Mutating an antibody Fv against the ethylbenzene dioxygenase ferredoxin subunit

The target is the ethylbenzene dioxygenase ferredoxin subunit from Pseudomonadota: MNELIKVCATGDVAGDMTALEIQGFPPLAAFNVDGRIYITSNVCTHNTALLTDGYFENDIVECPLHGGTFNVCTGKALSFPCEIALQTYEVVVQDGAVFVRAPADASCPKKTA

The starting Fv, with its heavy chain (HC) and light chain (LC) each numbered sequentially, is: VH: QVQLVQSGAEVKKPGSSVKVSCKASGYSIRKVESHWVRQAPGQGLEWIGYIFLRYDETEYNQKFKDKATITADESTNTAYMELSSLRSEDTAVYYCARFPLSDRYWGQGTLVTVSS VL: DIQMTQSPSTLSASVGDRVTITCSASSSVSAVHWYQQKPGKAPKLLIYTTDLLKSGVPARFSGSGSGTEFTLTISSLQPDDFATYYCHQRNGGTHTFGQGTKVEVK

Modelled complex:
């Protein structure tokens, strides 16, 4: 089990979606789905656009560029041109803080920046 | 509150040009694609193209590539579509629109009439 | 480009009828959106991403389909539902609408 890393407070995701920049992770997006918090990669899998620059409704995010959509709970790509699922992260909410479990392959070098 | 307000109807002669405007409020046009769609009398909807300022991207339906020029002015939050070399078959209602998820808004439409 | 063909082009129906409109794509698409348009008005979204009902749209409207075949269903037609309906798809940077289906009073 990889360690839990605090990424924000629950209040930071009270609206609908928020970009998270966490050292050691690729760009992350946090989504509030009826009070539950989900965290995925913030990078559209079809291009380099950020999902938090797009649109979010219920449990669906639309990439701002070219209209691809994903389910934020599962990461599943729902519409073309997006075909590859988003990376999702295990979320733990504790004492008003939001944590993610560090990815199992966190050994990737800093060249991912 | 999101609104798209288009310029008024135009009556034009064949061979001239027209520039239709679409002023957005409630959001920044830099952050959203601004689309244009036309509807000739008694006909269906035809997508013309879009501009997306944030990504410096403009795309056109191939049918309209030599007819329409889509631009935008971030400082006035206004998108534009210019139609050139107008012909009678260009008579239509022209809509601006945005297409994210269920948050889809259309302008009220601009009737362009081309007659001799 | 992907072509979208709706059927029927015109449909005569009575209040209370179940109405089904189909939209066929020339090649596979991942999602279709449905719009209602009344004369002199801009189109209004009903269904997005094939089967998701826009907030405020009556539950008698539903959508389904996959691949090349998609349907819009009105379970019990109401007076407000006499209109023209369009399907719409996006393929990357390009968009295509069906030619429309007019639902009119029988």
């Amino acid at each position: 089990m990889n360690e839990l890393i605090k990424v924000c407070a629950t209040g930071d995701v009270a609206g609908d979606m928020t970009a998270l920049e966490i050292q050691g992770f690729p760009p992350l997006a946090a989504f509030n789905v009826d009070g539950r918090i989900y965290i995925t990669s913030n990078v559209c899998t079809h291009n380099t656009a950020l999902l938090t620059d797009g649109y979010f409704e219920n449990d669906i995010v639309e990439c701002p560029l070219h209209g691809g959509t994903f389910n934020v709970c599962t990461g599943k790509a729902l519409s073309f041109p997006c075909e590859i699922a988003l990376q999702t992260y295990e979320v733990v909410v504790q004492d008003g803080a939001v944590f993610v479990r560090a990815p199992a392959d966190a050994s990737c070098p800093k060249k991912t920046a | 509150q999101v609104q798209l307000v288009q310029s008024g109807a135009e009556v034009k002669k064949p061979g001239s040009s027209v520039k239709v405007s679409c002023k957005a409020s409630g959001y920044s046009i830099r952050k959203v694609e601004s689309h244009w769609v036309r509807q000739a009398p008694g006909q269906g909807l035809e997508w013309i193209g879009y501009i997306f300022l944030r990504y410096d991207e403009t795309e056109y339906n191939q049918k309209f590539k030599d007819k329409a020029t889509i631009t935008a002015d971030e400082s006035t939050n206004t998108a534009y579509m210019e139609l050139s070399s107008l012909r009678s078959e260009d008579t239509a209602v022209y809509y601006c629109a945005r297409f994210p998820l269920s948050d889809r808004y259309w302008g009220q439409g601009t009737l362009v009439t081309v007659s001799s | 480009d992907i072509q979208m063909t709706q059927s029927p082009s015109t449909l005569s129906a009575s209040v209370g009828d179940r109405v089904t409109i189909t939209c066929s794509a020339s090649s596979s698409v991942s999602a279709v959106h449905w719009y209602q348009q009344k004369p002199g008005k801009a189109p209004k979204l009903l269904i997005y991403t094939t089967d998701l009902l826009k907030s405020g749209v009556p539950a008698r409207f539903s959508g389904s389909g996959s691949g090349t075949e998609f349907t819009l269903t009105i379970s019990s037609l109401q007076p407000d539902d006499f209109a023209t309906y369009y399907c719409h798809q996006r393929n990357g940077g390009t968009h295509t609408f069906g030619q429309g289906t007019k639902v009119e009073v029988k």

All structures and effects described here are model predictions, untested by experiment.

Step 1 makes HC R54Y and HC Y55F, which together are expected to hurt severely. In the starting design, HC R54 forms a salt bridge with target D53, and HC Y55 rests against target A49, P64 and L65. The mutations remove a charge and a hydroxyl from CDR-H2, but the variant cannot be placed reliably, so the cause is uncertain. The starting design remains the current lead.

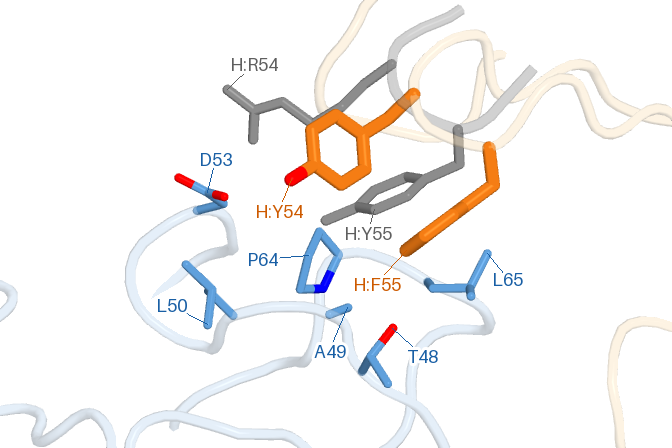
HC R54Y and Y55F near target A49, D53, P64 and L65, with old side chains gray, new ones orange and target residues blue. Here and below, any dashes link polar atoms that lie close in one sampled model; the text follows the consensus of the predictions, so the two can differ.

Step 2, with HC Y50N, HC R54Q and LC Y48F, is expected to hurt. The salt bridge to target D53 becomes a neutral glutamine's hydrogen bond, and LC F48 lacks the hydroxyl that bonded to target E57. HC Y50 only grazed target H66, so the weakened pairing with the two acids is the likelier explanation.

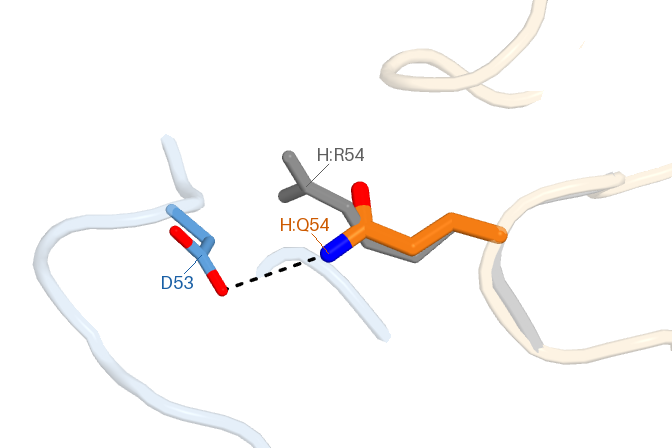
HC R54Q beside target D53.

Step 3 combines HC F52H, HC R54L and LC A31W; it is expected to help and becomes the current lead. Where alanine only brushed target S79, LC W31 spreads over target I60, T69 and L78, plausibly burying more nonpolar surface. HC L54 touches target D53 without a salt bridge, but HC K31 now supplies one, and HC Y55 gains hydrogen bonds to target D53 and the target L50 backbone. HC H52 keeps contact with target L65 while losing P64. No single mutation can be credited.

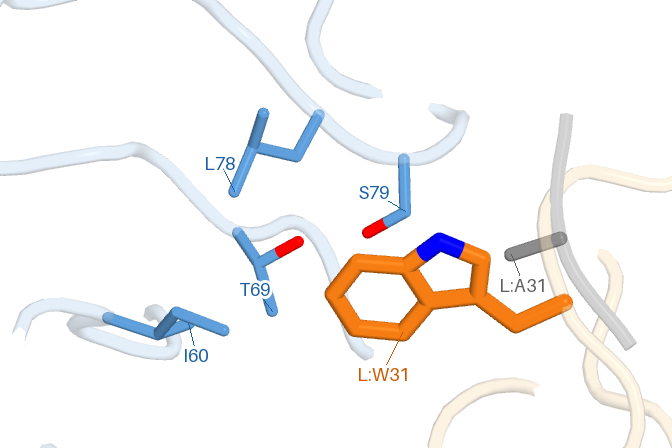
LC A31W with target I60, T69, L78 and S79.

In step 4, HC E33Y, LC W31Y and LC Y48E are expected to hurt greatly. No dependable pose emerges, leaving only the old contacts as clues. The mutations replace a hydrogen-bond partner of the target H66 backbone, shrink the ring over target L78, and put an acid near target E57, where like charges could repel.

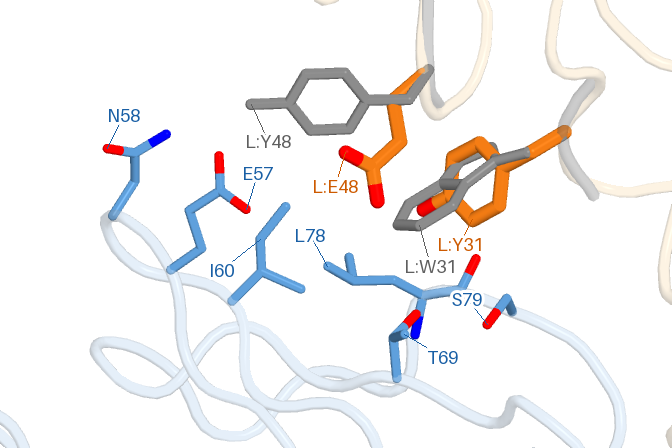
LC W31Y and Y48E laid onto the current lead's pose, near target E57, I60, T69 and L78.

Step 5 introduces HC E33I, Y55H and E57R, a set expected to hurt badly. Its placement is unresolved. Isoleucine cannot reproduce the hydrogen bond from HC E33 to the target H66 backbone, and histidine may not reach the partners of HC Y55. Arginine reverses the charge of HC E57, which bonded to target H66.

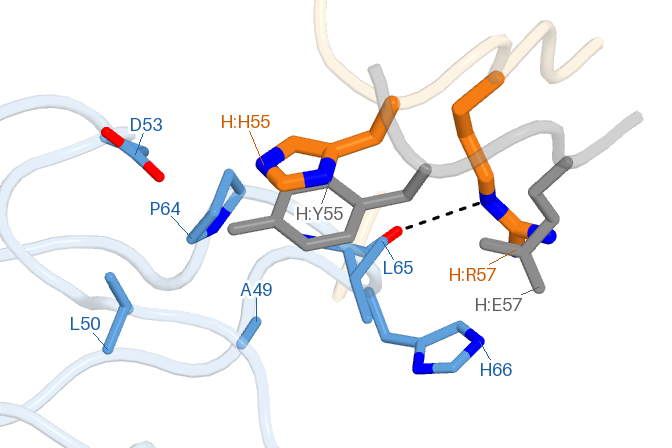
HC Y55H and E57R with target L50, D53, L65 and H66.

Step 6 changes CDR-H3 through HC P100L, L101Q and S102D, and is expected to hurt severely. In the current lead, HC P100 touches target Y55, HC L101 lies across target Y55, E57, I60 and E62, and HC S102 hydrogen-bonds to target E57. The variant has no trustworthy pose, but making the leucine polar and setting aspartate beside a glutamate are both plausible costs.

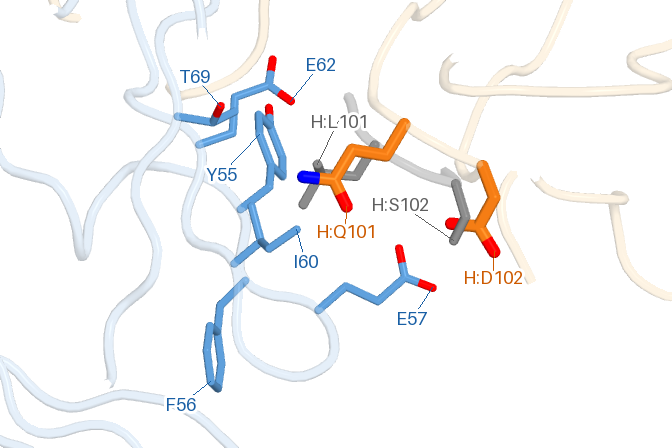
HC L101Q and S102D with target Y55, E57, I60 and E62.

Step 7 pairs HC P100L with LC T94Q, which is expected to help, and both carry forward. HC L100 meets target Y55 as proline did, while LC position 94 has no stable target contact before or after. HC H52 trades contact with target L65 for a hydrogen bond to the target P64 backbone. Hydrogen bonds from HC E33 to target H66 and from HC L101 to target E62 disappear. These contacts do not readily explain the gain, though the result suggests that HC P100L alone was not the problem in step 6.

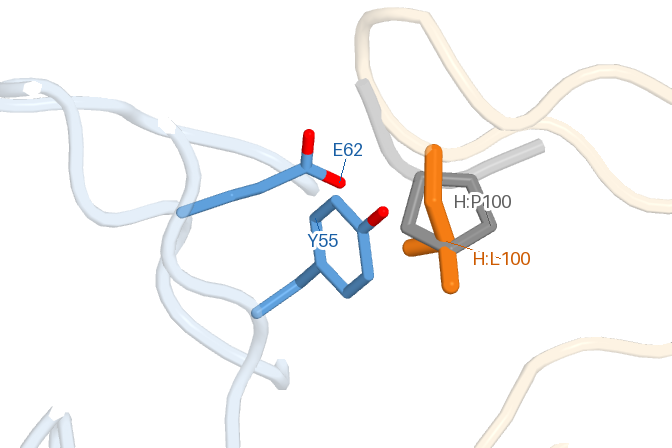
HC P100L with target Y55 and E62.

In step 8, HC E57N, HC S102Y and LC N91I are expected to hurt greatly. The original residues engage target H66, E57 and F80, respectively, and the variant finds no convincing orientation. Tyrosine may be too bulky for the serine's site, although the other mutations could matter as much.

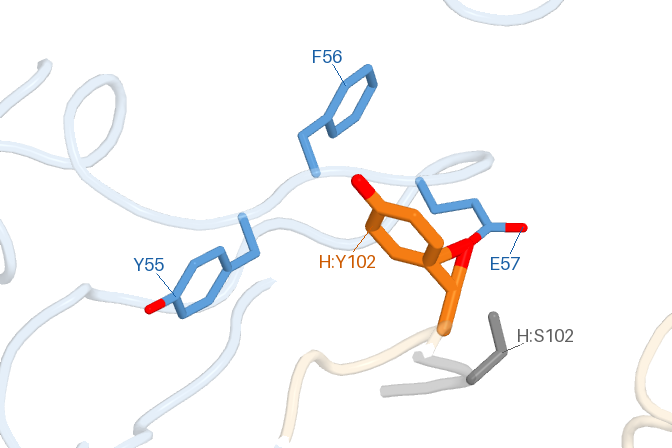
HC S102Y near target Y55, F56 and E57.

Step 9 brings HC H52I, HC F99K and LC S30V, together expected to hurt badly. The nonpolar HC I52 and LC V30 lose hydrogen bonds to the target backbone at P64 and F80. HC K99 now meets target Y55, while HC L100 and L101 both leave that ring, suggesting a rearranged CDR-H3. A new salt bridge between LC R90 and target E62 apparently does not compensate.

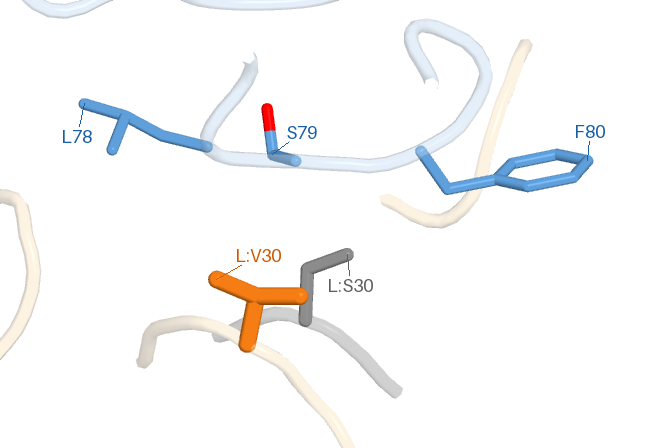
LC S30V with target L78, S79 and F80.

Step 10, HC L54F with HC S102N, is expected to hurt. Despite its size, HC F54 only skims target D53. HC N102 bonds to target Y55 but gives up serine's hydrogen bonds to target E57, and HC H52 loses its bond to target P64. These losses seem to outweigh the restored bond between HC L101 and target E62.

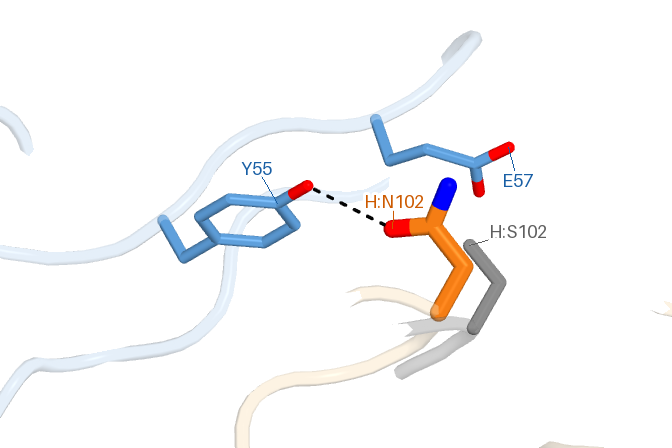
HC S102N beside target Y55 and E57.

Step 11 makes HC E57D, HC T58I and LC L52K, which are expected to help and join the current lead. The shorter HC D57 stays against target L65 but lets go of target H66, and HC Y55 shifts its packing from target L65 to D53. Neither HC I58 nor LC K52 contacts the target consistently, so the contacts leave this improvement unexplained.

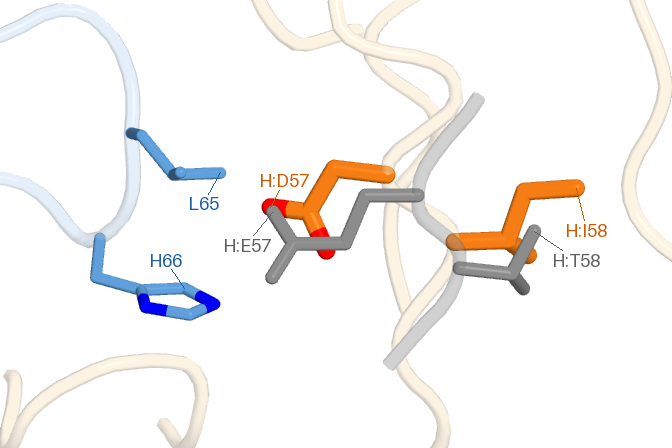
HC E57D and T58I with target L65 and H66.

In step 12, HC L54K, HC L100R and LC W31E are expected to hurt. HC K54 adds a salt bridge to target D53, and HC R100 still lies against target Y55. LC E31, however, loses tryptophan's hold on target T69 and L78 and scarcely reaches S79. Uncovering that patch probably costs more than the added charge pair returns.

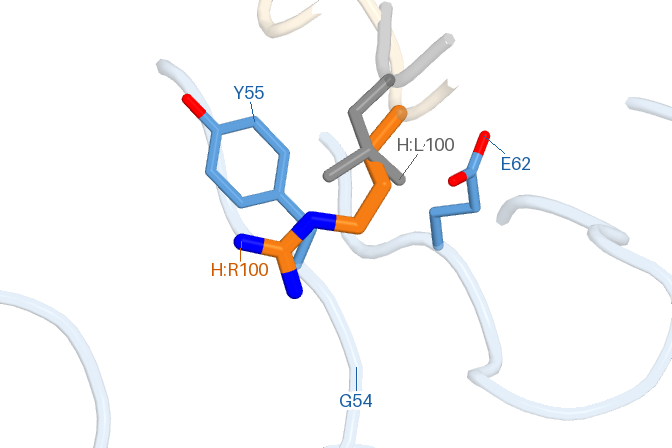
HC L100R with target G54, Y55 and E62.

Step 13 combines HC K31H, LC R90L and LC G92T, and is expected to hurt. HC H31 loses lysine's salt bridge to target D53. LC L90 still touches target G67 but cannot make arginine's hydrogen bond to the target H66 backbone. LC T92 settles against target P81, while LC N91 leaves target F80. The lost polar links are a reasonable explanation.

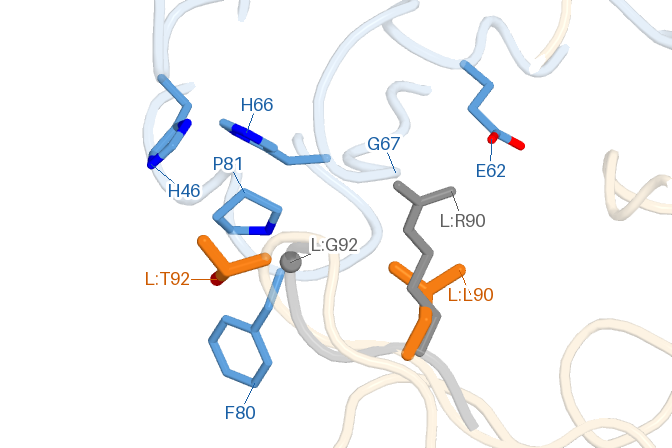
LC R90L and G92T with target H66, G67, F80 and P81.

Step 14 pairs HC L101V with LC R90L, a combination expected to hurt severely. No reliable pose results. Step 13 retained one with LC R90L, so suspicion falls on valine or on the pairing. The shorter, branched side chain may fail to span target Y55, E57 and I60.

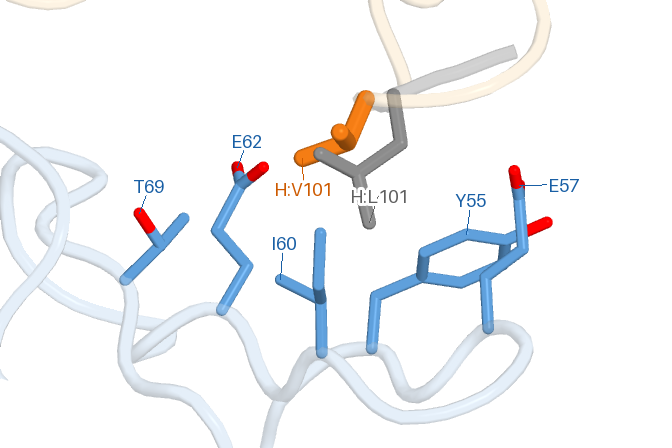
HC L101V laid onto the current lead's pose, with target Y55, E57 and I60.

In step 15, HC Y55R, HC E59H and LC G92Q are expected to hurt greatly. The variant's position on the target is uncertain. HC E59 and LC G92 made only glancing contacts, whereas HC Y55 both packed against the target and hydrogen-bonded to it, so losing that tyrosine is the likeliest cause.

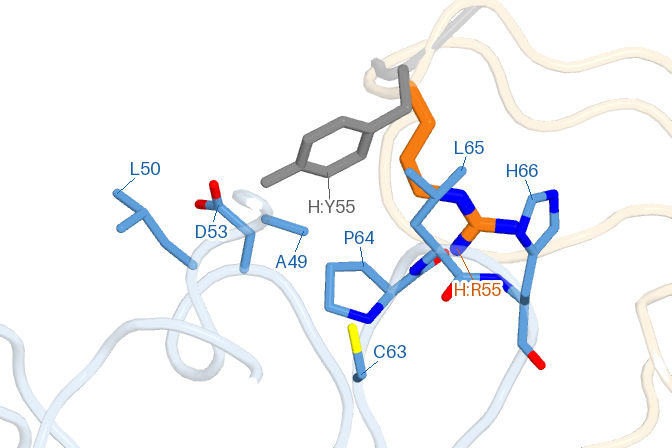
HC Y55R laid onto the current lead's pose, with target A49, L50, D53 and P64.

The best design overall comes from step 11. It carries HC F52H, R54L, E57D, T58I and P100L with LC A31W, L52K and T94Q. Together these are expected to help greatly relative to the start, and the interface is modelled with confidence.

Its sequence is: VH: QVQLVQSGAEVKKPGSSVKVSCKASGYSIRKVESHWVRQAPGQGLEWIGYIHLLYDDIEYNQKFKDKATITADESTNTAYMELSSLRSEDTAVYYCARFLLSDRYWGQGTLVTVSS VL: DIQMTQSPSTLSASVGDRVTITCSASSSVSWVHWYQQKPGKAPKLLIYTTDKLKSGVPARFSGSGSGTEFTLTISSLQPDDFATYYCHQRNGGQHTFGQGTKVEVK

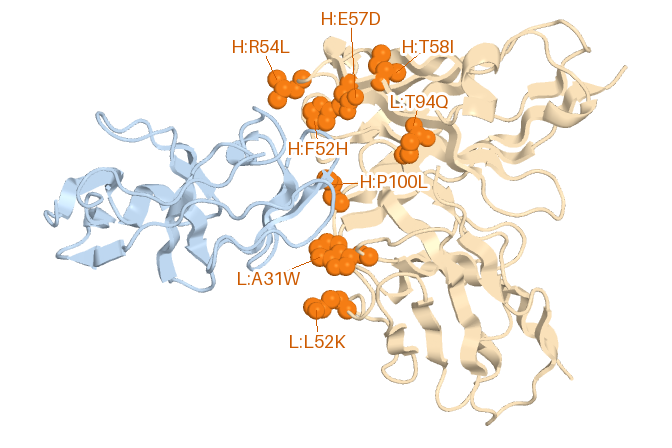
The final complex, with the target pale blue, the binder pale orange and side chains that differ from the start as orange spheres.

The predictions favor a binder that covers the target's nonpolar patches while giving its acids and exposed backbone polar partners. Around target D53 and P64, that means lysine at HC 31, histidine at HC 52, leucine at HC 54 and tyrosine at HC 55, with HC D57 against target L65. Around target Y55, E57 and I60, it means leucines at HC 100 and 101 and a small hydrogen-bonding serine at HC 102. Tryptophan at LC 31 covers target T69, L78 and S79. LC S30 and R90 bond to the target backbone at F80 and H66, and LC N91 rests on target F80.

The predictions disfavor placing acids near target E57, replacing HC Y55 or LC W31, making HC L101 shorter or polar, enlarging HC S102, and putting nonpolar residues at HC 52 in place of histidine or at LC 30 and 90. Because every step changes several residues, each of these preferences is an inference from combinations.